# Mutating a nanobody against an Alteribacillus thioredoxin

Target, thioredoxin from Alteribacillus: MENETSILLFSKEENLYEEKPYYQALLHLNKQCGNEEMNIKIVSANNNDLVKYLGIKTFPSLYVMEGKNMQSVYEGEADSFNIETFLKKNIRCEKGKEMND

Starting binder, a 119-residue nanobody (VHH): QVQLQESGGGLVQSGGSLRLSCAASRNIGGDFIMGWYRQAPGNQRELVASIDLFGYTYYVDSVKGRFTISRDIAENTVYLQMNSLNPEDTAVYYCKGLDLLRDDDPDYWGKGTQVTVSS

Predicted complex (target, then binder):
């Protein structure tokens, strides 16, 4: 229960073009890892209780959660390489000897 | 380099239903974020609904509970089921696609389909 990895992208869907690199990084992660140990969720900025409860002010924001515990956050530039690097460092989803360097 | 073509528009009585289709010229599977927009005369084009690569949907408040966006990946088609229509839903409806496999592509737009809701 508390060990389930979740990846939450807090998104303003009206700005999807500007958020494209985040979705590209998640697409790549999903193709590499499948549905092994993680749960990818898109959380809308509009009228979402979770956004208000957590006080999310930056969109997009990418959260890695383990159970209810926040492990890491990415709020940097919309650059798919940097986002993928962040994800690879914080998610254990590699297929055995997959290269990360 | 994808072409989007909407269909299914028309004239319908208030309280009625329509189902719009958006056919893509190539595979839009897990690589596109798809959406429906509408533009009434004298207004700006506004987002109505979207569906992302993971299947998560978004709706503007004015259509929540009445409209449903869905997709058929095998047929490269996105749908908008519109129920409980009212005259305020009258607009040209446009399909939009965002290709996640290309870094340099602009948004792709269909040519639009007219929806007219009579009282």
């Amino acid at each position: 229960m508390e060990n389930e990895t979740s990846i939450l992208l807090f998104s303003k869907e009206e700005n999807l073009y500007e958020e494209k690199p985040y979705y590209q990084a998640l697409l790549h992660l999903n193709k590499q890892c499948g549905n092994e140990e993680m749960n990818i969720k898109i959380v809308s900025a509009n009228n979402n209780d979770l956004v208000k409860y957590l006080g999310i002010k930056t969109f997009p924001s990418l959260y890695v959660m383990e159970g209810k515990n926040m492990q890491s956050v990415y709020e940097g530039e919309a650059d798919s390489f940097n986002i993928e690097t962040f994800l690879k460092k914080n998610i254990r989803c590699e297929k055995g000897k997959e290269m990360n360097d | 380099q994808v072409q989007l073509q909407e269909s299914g528009g028309g004239l319908v009585q208030s309280g009625g239903s329509l189902r719009l289709s958006c056919a893509a010229s190539r595979n839009i599977g897990g690589d596109f974020i798809m959406g429906w927009y509408r533009q009434a005369p004298g207004n700006q084009r506004e987002l109505v609904a979207s569906i992302d690569l993971f299947g998560y949907t978004y709706y503007v408040d004015s259509v929540k509970g009445r409209f449903t966006i869905s997709r058929d990946i095998a047929e490269n088609t996105v749908y908008l089921q519109m129920n409980s229509l009212n005259p305020e839903d009258t607009a040209v409806y446009y399909c939009k696609g965002l290709d996640l496999l290309r870094d340099d592509d602009p948004d792709y737009w269909g040519k639009g389909t007219q929806v007219t809701v009579s009282s």

The site on the target spans a helical surface (L16, Y17, K20, Y23, Q24, L26, L27, N30 and K31), strand residues (S11 and I40 through S44) and loop residues (E13, E14 and N47). Numbering runs sequentially along each chain and follows no antibody scheme.

Every structure and outcome here is computed, and none comes from a binding experiment. Each trial mutates the current lead, the best design so far, and is compared with it.

## Trial 1: D52V and L101A

Q: How does the binder fare with D52V in CDR2 and L101A in CDR3?

A: The pair is predicted to be advantageous, and both mutations carry forward. Binder D52 only grazes target Y23 and I42, whereas V52 packs against both and against target L16. Valine plausibly suits this hydrophobic patch better than a carboxylate, which is costly to bury. L101A gives up a marginal contact with target L27. Elsewhere, binder Y58 gains target S44 and binder I33 loses target L16. Neither mutation is tested alone.

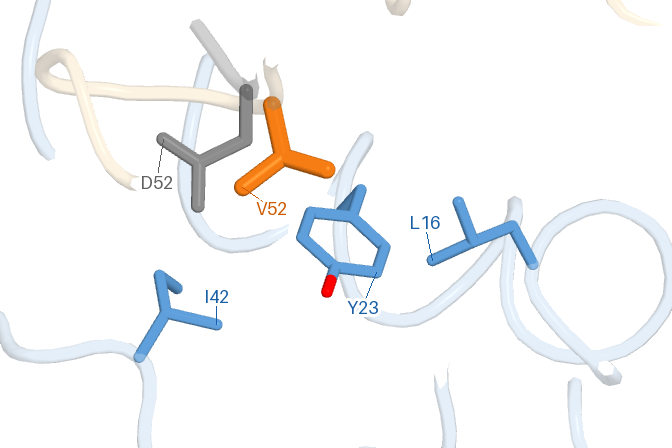
D52V with target L16, Y23 and I42, showing the old side chain in gray, the new one in orange and target residues in blue. Throughout, dashed lines are the polar contacts of just the one model drawn; the text counts only contacts that most of the models share.

## Trial 2: F54A and D103S

Q: What follows from F54A in CDR2 together with D103S in CDR3?

A: This combination is predicted to be severely damaging, so the current lead stands. In that lead, binder F54 lies against target L26, N30, I40 and I42, and binder D103 hydrogen-bonds to target Q24. The mutant cannot be placed reliably on the target, leaving its contacts unknown. Removing the large ring is a plausible cause.

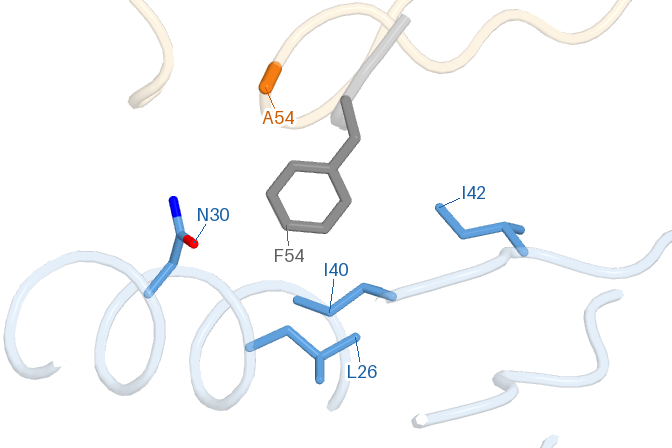
F54A with target L26, N30, I40 and I42.

## Trial 3: L98F and D107V

Q: What happens when CDR3 takes on L98F and D107V?

A: Together they are predicted to be advantageous, and both join the current lead. Binder F98 keeps the leucine's contacts with target Y17 and K20 and also reaches target L16. Binder V107 rests on target Y17, which the aspartate hardly meets, and binder D105 gains a backbone hydrogen bond to that tyrosine. Binder F54 loses target L26. Fuller nonpolar coverage of the helical surface may explain the gain, though credit cannot be divided.

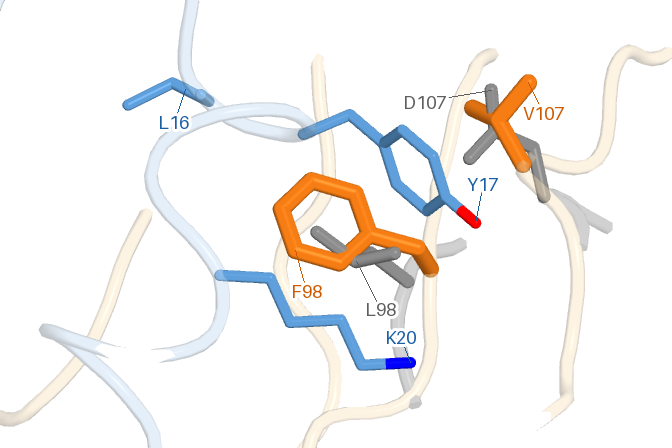
L98F and D107V with target L16, Y17 and K20.

## Trial 4: R102Y

Q: What is the effect of R102Y, which trades a CDR3 charge for an aromatic ring?

A: It is predicted to be tolerated, with essentially no change, and is not kept. Either residue makes a backbone hydrogen bond to target K20, suggesting that the side chain matters little here.

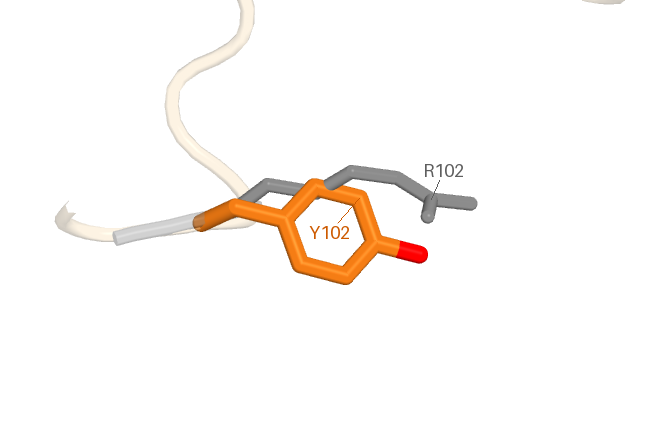
R102Y, with no target residue near enough to draw.

## Trial 5: D31W and Y58W

Q: How do two tryptophans, D31W in CDR1 and Y58W in CDR2, affect the design?

A: They are predicted to be strongly damaging, and neither is retained. Binder W31 still touches target L27 but cannot form the aspartate's salt bridge to target K31. Binder W58 keeps target E13 and S44, while losing the tyrosine's hydrogen bonds to target S11 and Y23 and its packing against target L16 and I42. The lost charge pair, a poor fit of the larger ring at 58, or both could be responsible.

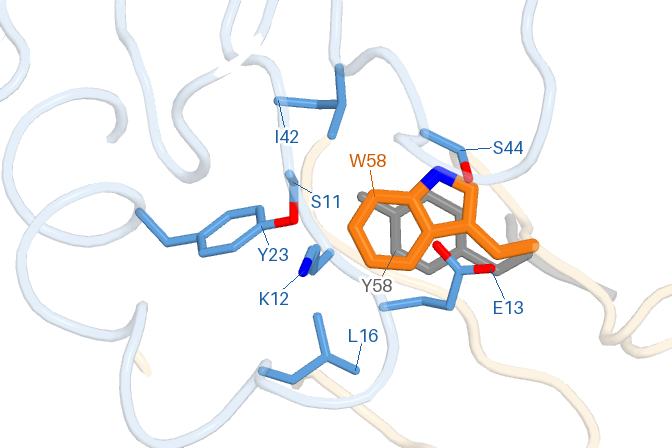
Y58W with target residues including S11, E13, L16, Y23, I42 and S44.

## Trial 6: Y58F

Q: What comes of Y58F, which removes a hydroxyl from CDR2?

A: The mutation is predicted to be advantageous and enters the current lead. Binder Y58 hydrogen-bonds to target S11 and Y23 and contacts target E13, L16, I42 and S44. Binder F58 instead sits against target S11, E13, V43 and S44. The ring may settle better along the strands without a hydroxyl to accommodate. A hydrogen bond does not always repay the cost of taking a polar group out of water.

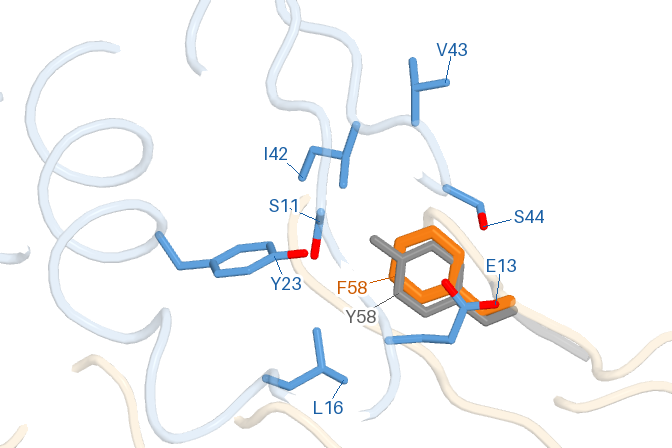
Y58F with target S11, E13, L16, Y23, I42, V43 and S44.

## Trial 7: F58H

Q: How does histidine compare at the same position, in F58H?

A: It is predicted to be damaging, so F58 stays. Binder H58 retains target E13 but loses target S11, V43 and S44. The smaller, more polar ring appears to cover the strand surface less well.

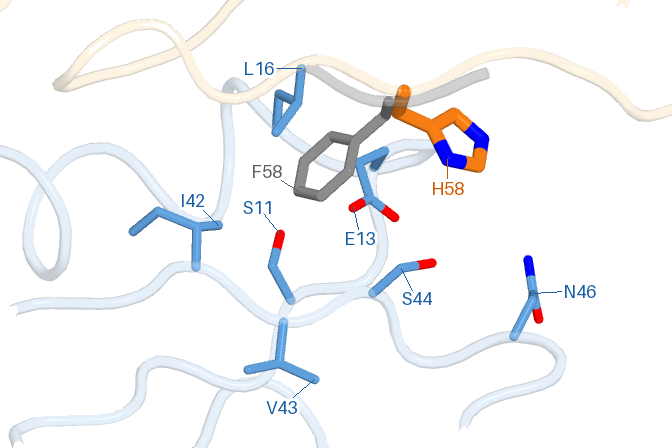
F58H with target residues including S11, E13, V43 and S44.

## Trial 8: F54E and V107P

Q: What results from pairing F54E in CDR2 with V107P in CDR3?

A: The pairing is predicted to be severely damaging and is dropped. Binder E54 hydrogen-bonds to target N30, replacing the ring's packing against target N30 and I40. Nearby, binder V52 loses target I42, and binder F58 trades target S11 and V43 for L16. Binder P107 still contacts target Y17. The contacts thus point toward the charge at 54, although proline could also strain CDR3.

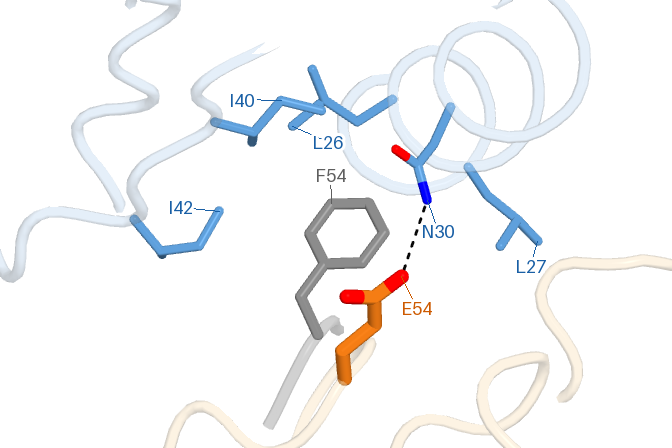
F54E with target L26, L27, N30, I40 and I42.

## Trial 9: L53V and F54H

Q: How does the design respond to the adjacent CDR2 mutations L53V and F54H?

A: These are predicted to be highly damaging, and the current lead is unchanged. Binder L53 spans target Y23, L26 and L27, but the shorter valine reaches only the tyrosine. Binder H54 preserves contact with target N30 and I40. Binder V52 and F58 shift contacts as in trial 8, while binder L100 picks up target L27. Reduced hydrophobic packing across CDR2 is a likely explanation, with either mutation potentially contributing.

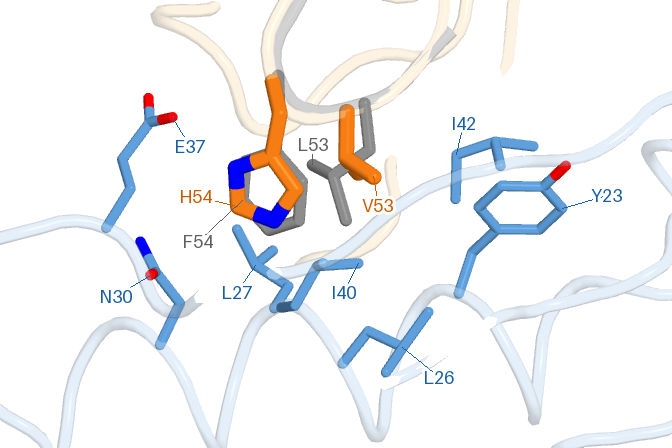
L53V and F54H with target residues including Y23, L26, L27, N30 and I40.

## Trial 10: Y56L

Q: What does Y56L do in CDR2?

A: It is predicted to be severely damaging and is discarded. Binder Y56 hydrogen-bonds to the backbone of target I40 and lies along target K41 and I42. Leucine keeps only the last contact. This strand seems to suit a long ring with a polar tip, and leucine supplies neither.

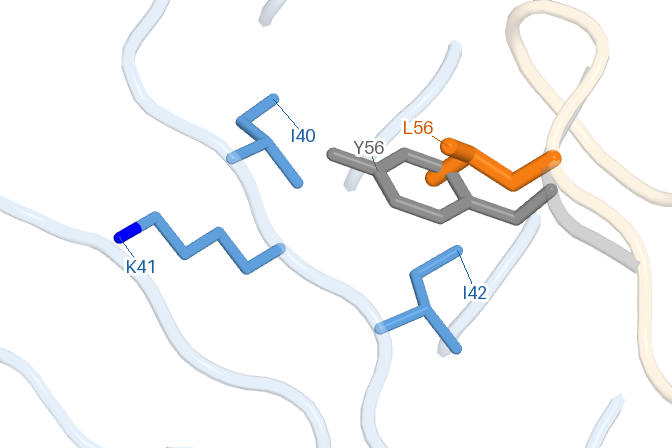
Y56L with target I40, K41 and I42.

## Trial 11: D99T

Q: Where does D99T, removing a negative charge from CDR3, leave the design?

A: About level: the mutation is predicted to be tolerated, and the current lead keeps D99. The backbone hydrogen bond to target K20 survives, presumably because it needs no particular side chain. Target L27 gains a contact from binder L100 and loses one from binder D31.

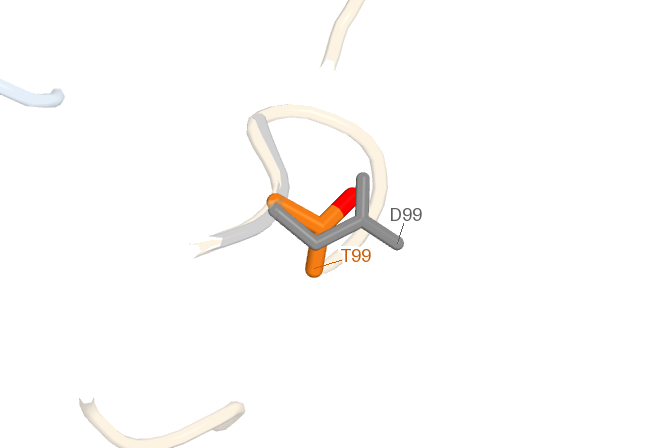
D99T, with no target residue close enough to show.

## Trial 12: F54I

Q: How does F54I, exchanging one hydrophobic side chain for another, turn out?

A: The exchange is predicted to be strongly damaging, so F54 remains. Binder I54 touches target I40 but not N30, and binder F58 moves off target S11 and V43 toward L16. This single mutation shows that hydrophobicity alone is insufficient at 54. A large, flat, nonpolar ring appears to be favored, which also fits the trials containing alanine, glutamate and histidine there.

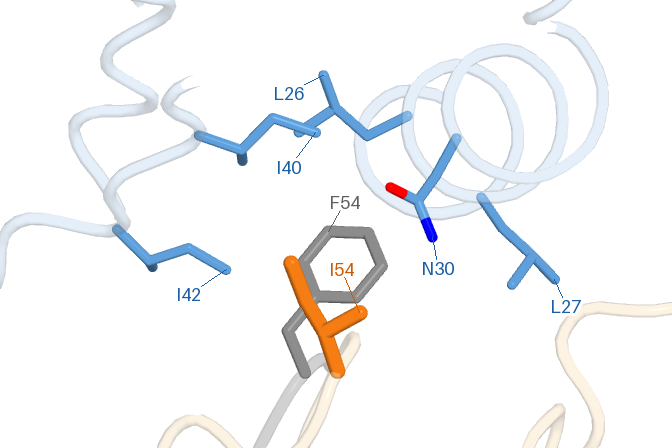
F54I with target L26, L27, N30, I40 and I42.

## Trial 13: S50G and Y56T

Q: What is the outcome of S50G and Y56T, both in CDR2?

A: The two are predicted to be damaging and are left behind. Binder T56 holds target I42 but loses target K41 and the hydrogen bond to target I40. Binder G50 lacks the serine's faint contact with target L16. Elsewhere, binder F54 gains target I42 and binder F58 loses target V43. Losing the tyrosine probably matters again, but the contacts do not establish why the setback is milder than with Y56L.

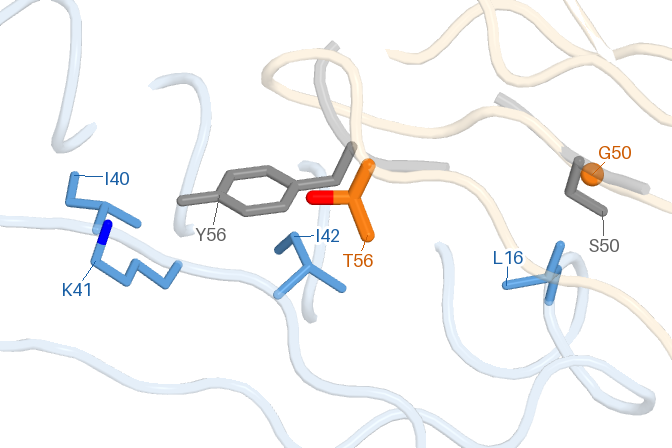
S50G and Y56T with target L16, I40, K41 and I42.

## Trial 14: I33L and S50G

Q: What if I33L in CDR1 accompanies S50G in CDR2?

A: The result is predicted to be damaging, and neither mutation carries forward. Binder L33 meets target Y23 as isoleucine does, while binder G50 has no stable contact. Binder F58 loses target V43, and binder D99 loses its backbone hydrogen bond to target K20. Altered branching or glycine's flexibility might shift the loops, but the cause is unresolved.

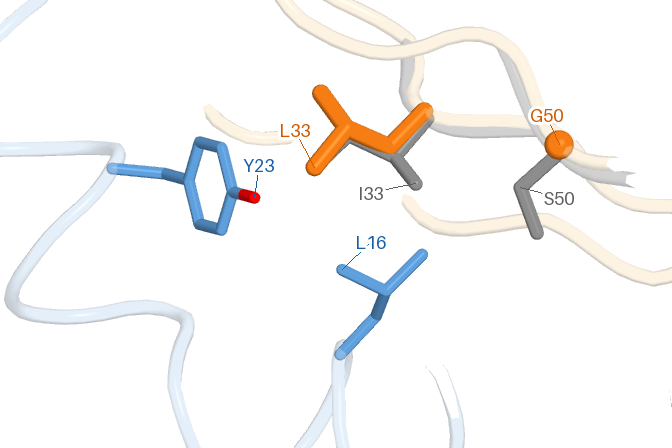
I33L and S50G with target L16 and Y23.

## Trial 15: I33A and L53F

Q: How do a smaller CDR1 residue, I33A, and a larger CDR2 residue, L53F, fare together?

A: They are predicted to be severely damaging, and the current lead holds. In that lead, binder I33 and L53 both touch target Y23, with the leucine also covering target L26 and L27. No dependable binding arrangement emerges for the mutant. Alanine might leave a gap and phenylalanine might crowd the helix, but both ideas are conjecture.

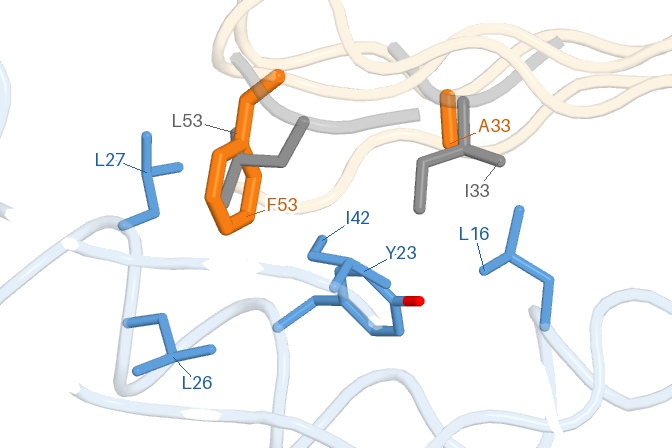
I33A and L53F with target L16, Y23, L26, L27 and I42.

## Trial 16: D103L

Q: What does the CDR3 mutation D103L bring?

A: It is predicted to be tolerated, with no clear gain or loss, and is not adopted. The aspartate's hydrogen bond to target Q24 gives way to a backbone hydrogen bond to target K20. That Q24 bond therefore looks replaceable, which supports F54A as the likelier problem in trial 2.

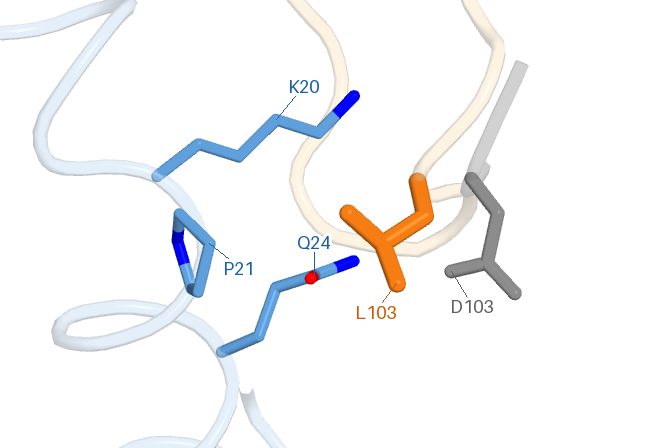
D103L with target K20, P21 and Q24.

## Trial 17: F58H and Y59K

Q: What happens when F58H is combined with its CDR2 neighbor Y59K?

A: This pair is predicted to be damaging and is not kept. Binder H58 contacts target E13 and S44 but misses target S11 and V43. Binder K59 loses the tyrosine's glancing contact with target E13. The outcome resembles F58H alone, so histidine could account for it.

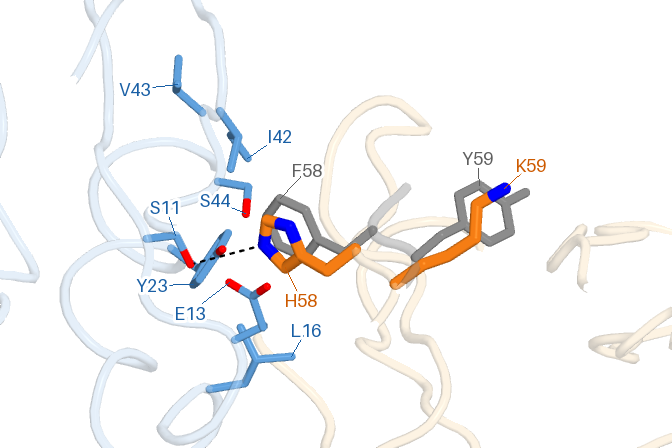
F58H and Y59K with target residues including S11, E13, V43 and S44.

## The final design

The best design comes from trial 6 and carries D52V, Y58F, L98F, L101A and D107V. Together these are predicted to be strongly advantageous over the start, although confidence in the modelled interface is only moderate.

Final sequence: QVQLQESGGGLVQSGGSLRLSCAASRNIGGDFIMGWYRQAPGNQRELVASIVLFGYTFYVDSVKGRFTISRDIAENTVYLQMNSLNPEDTAVYYCKGFDLARDDDPVYWGKGTQVTVSS

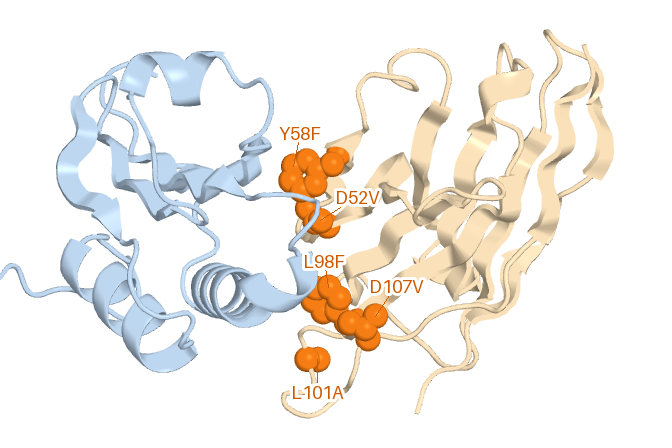
The whole final complex, with the target pale blue, the binder pale orange and side chains that differ from the start as orange spheres.

## What this target wants from a binder

The predictions favor a closely fitted, largely hydrophobic CDR2. The clearest preferences are binder F54 against target N30 and I40, binder Y56 bonding to the backbone of target I40, and binder F58 against target S11, E13, V43 and S44. Each ring has its own role: the hydroxyl at 56 finds a backbone partner, while 58 does better without one.

Evidence from paired mutations also favors a small nonpolar residue at binder 52 for the target L16, Y23 and I42 patch, with an aromatic at 98 and valine at 107 around target Y17. It supports keeping binder I33 and L53 against target Y23, and acidic binder D31 opposite target K31, though none of these is tested alone.

Binder positions 99, 102 and 103 accept the single substitutions tried, each of which makes a backbone hydrogen bond to target K20. The predictions disfavor nonaromatic replacements at 54 or 56 and histidine at 58. Less certainly, they also disfavor histidine at 54, tryptophan at 31 or 58, and glycine at 50.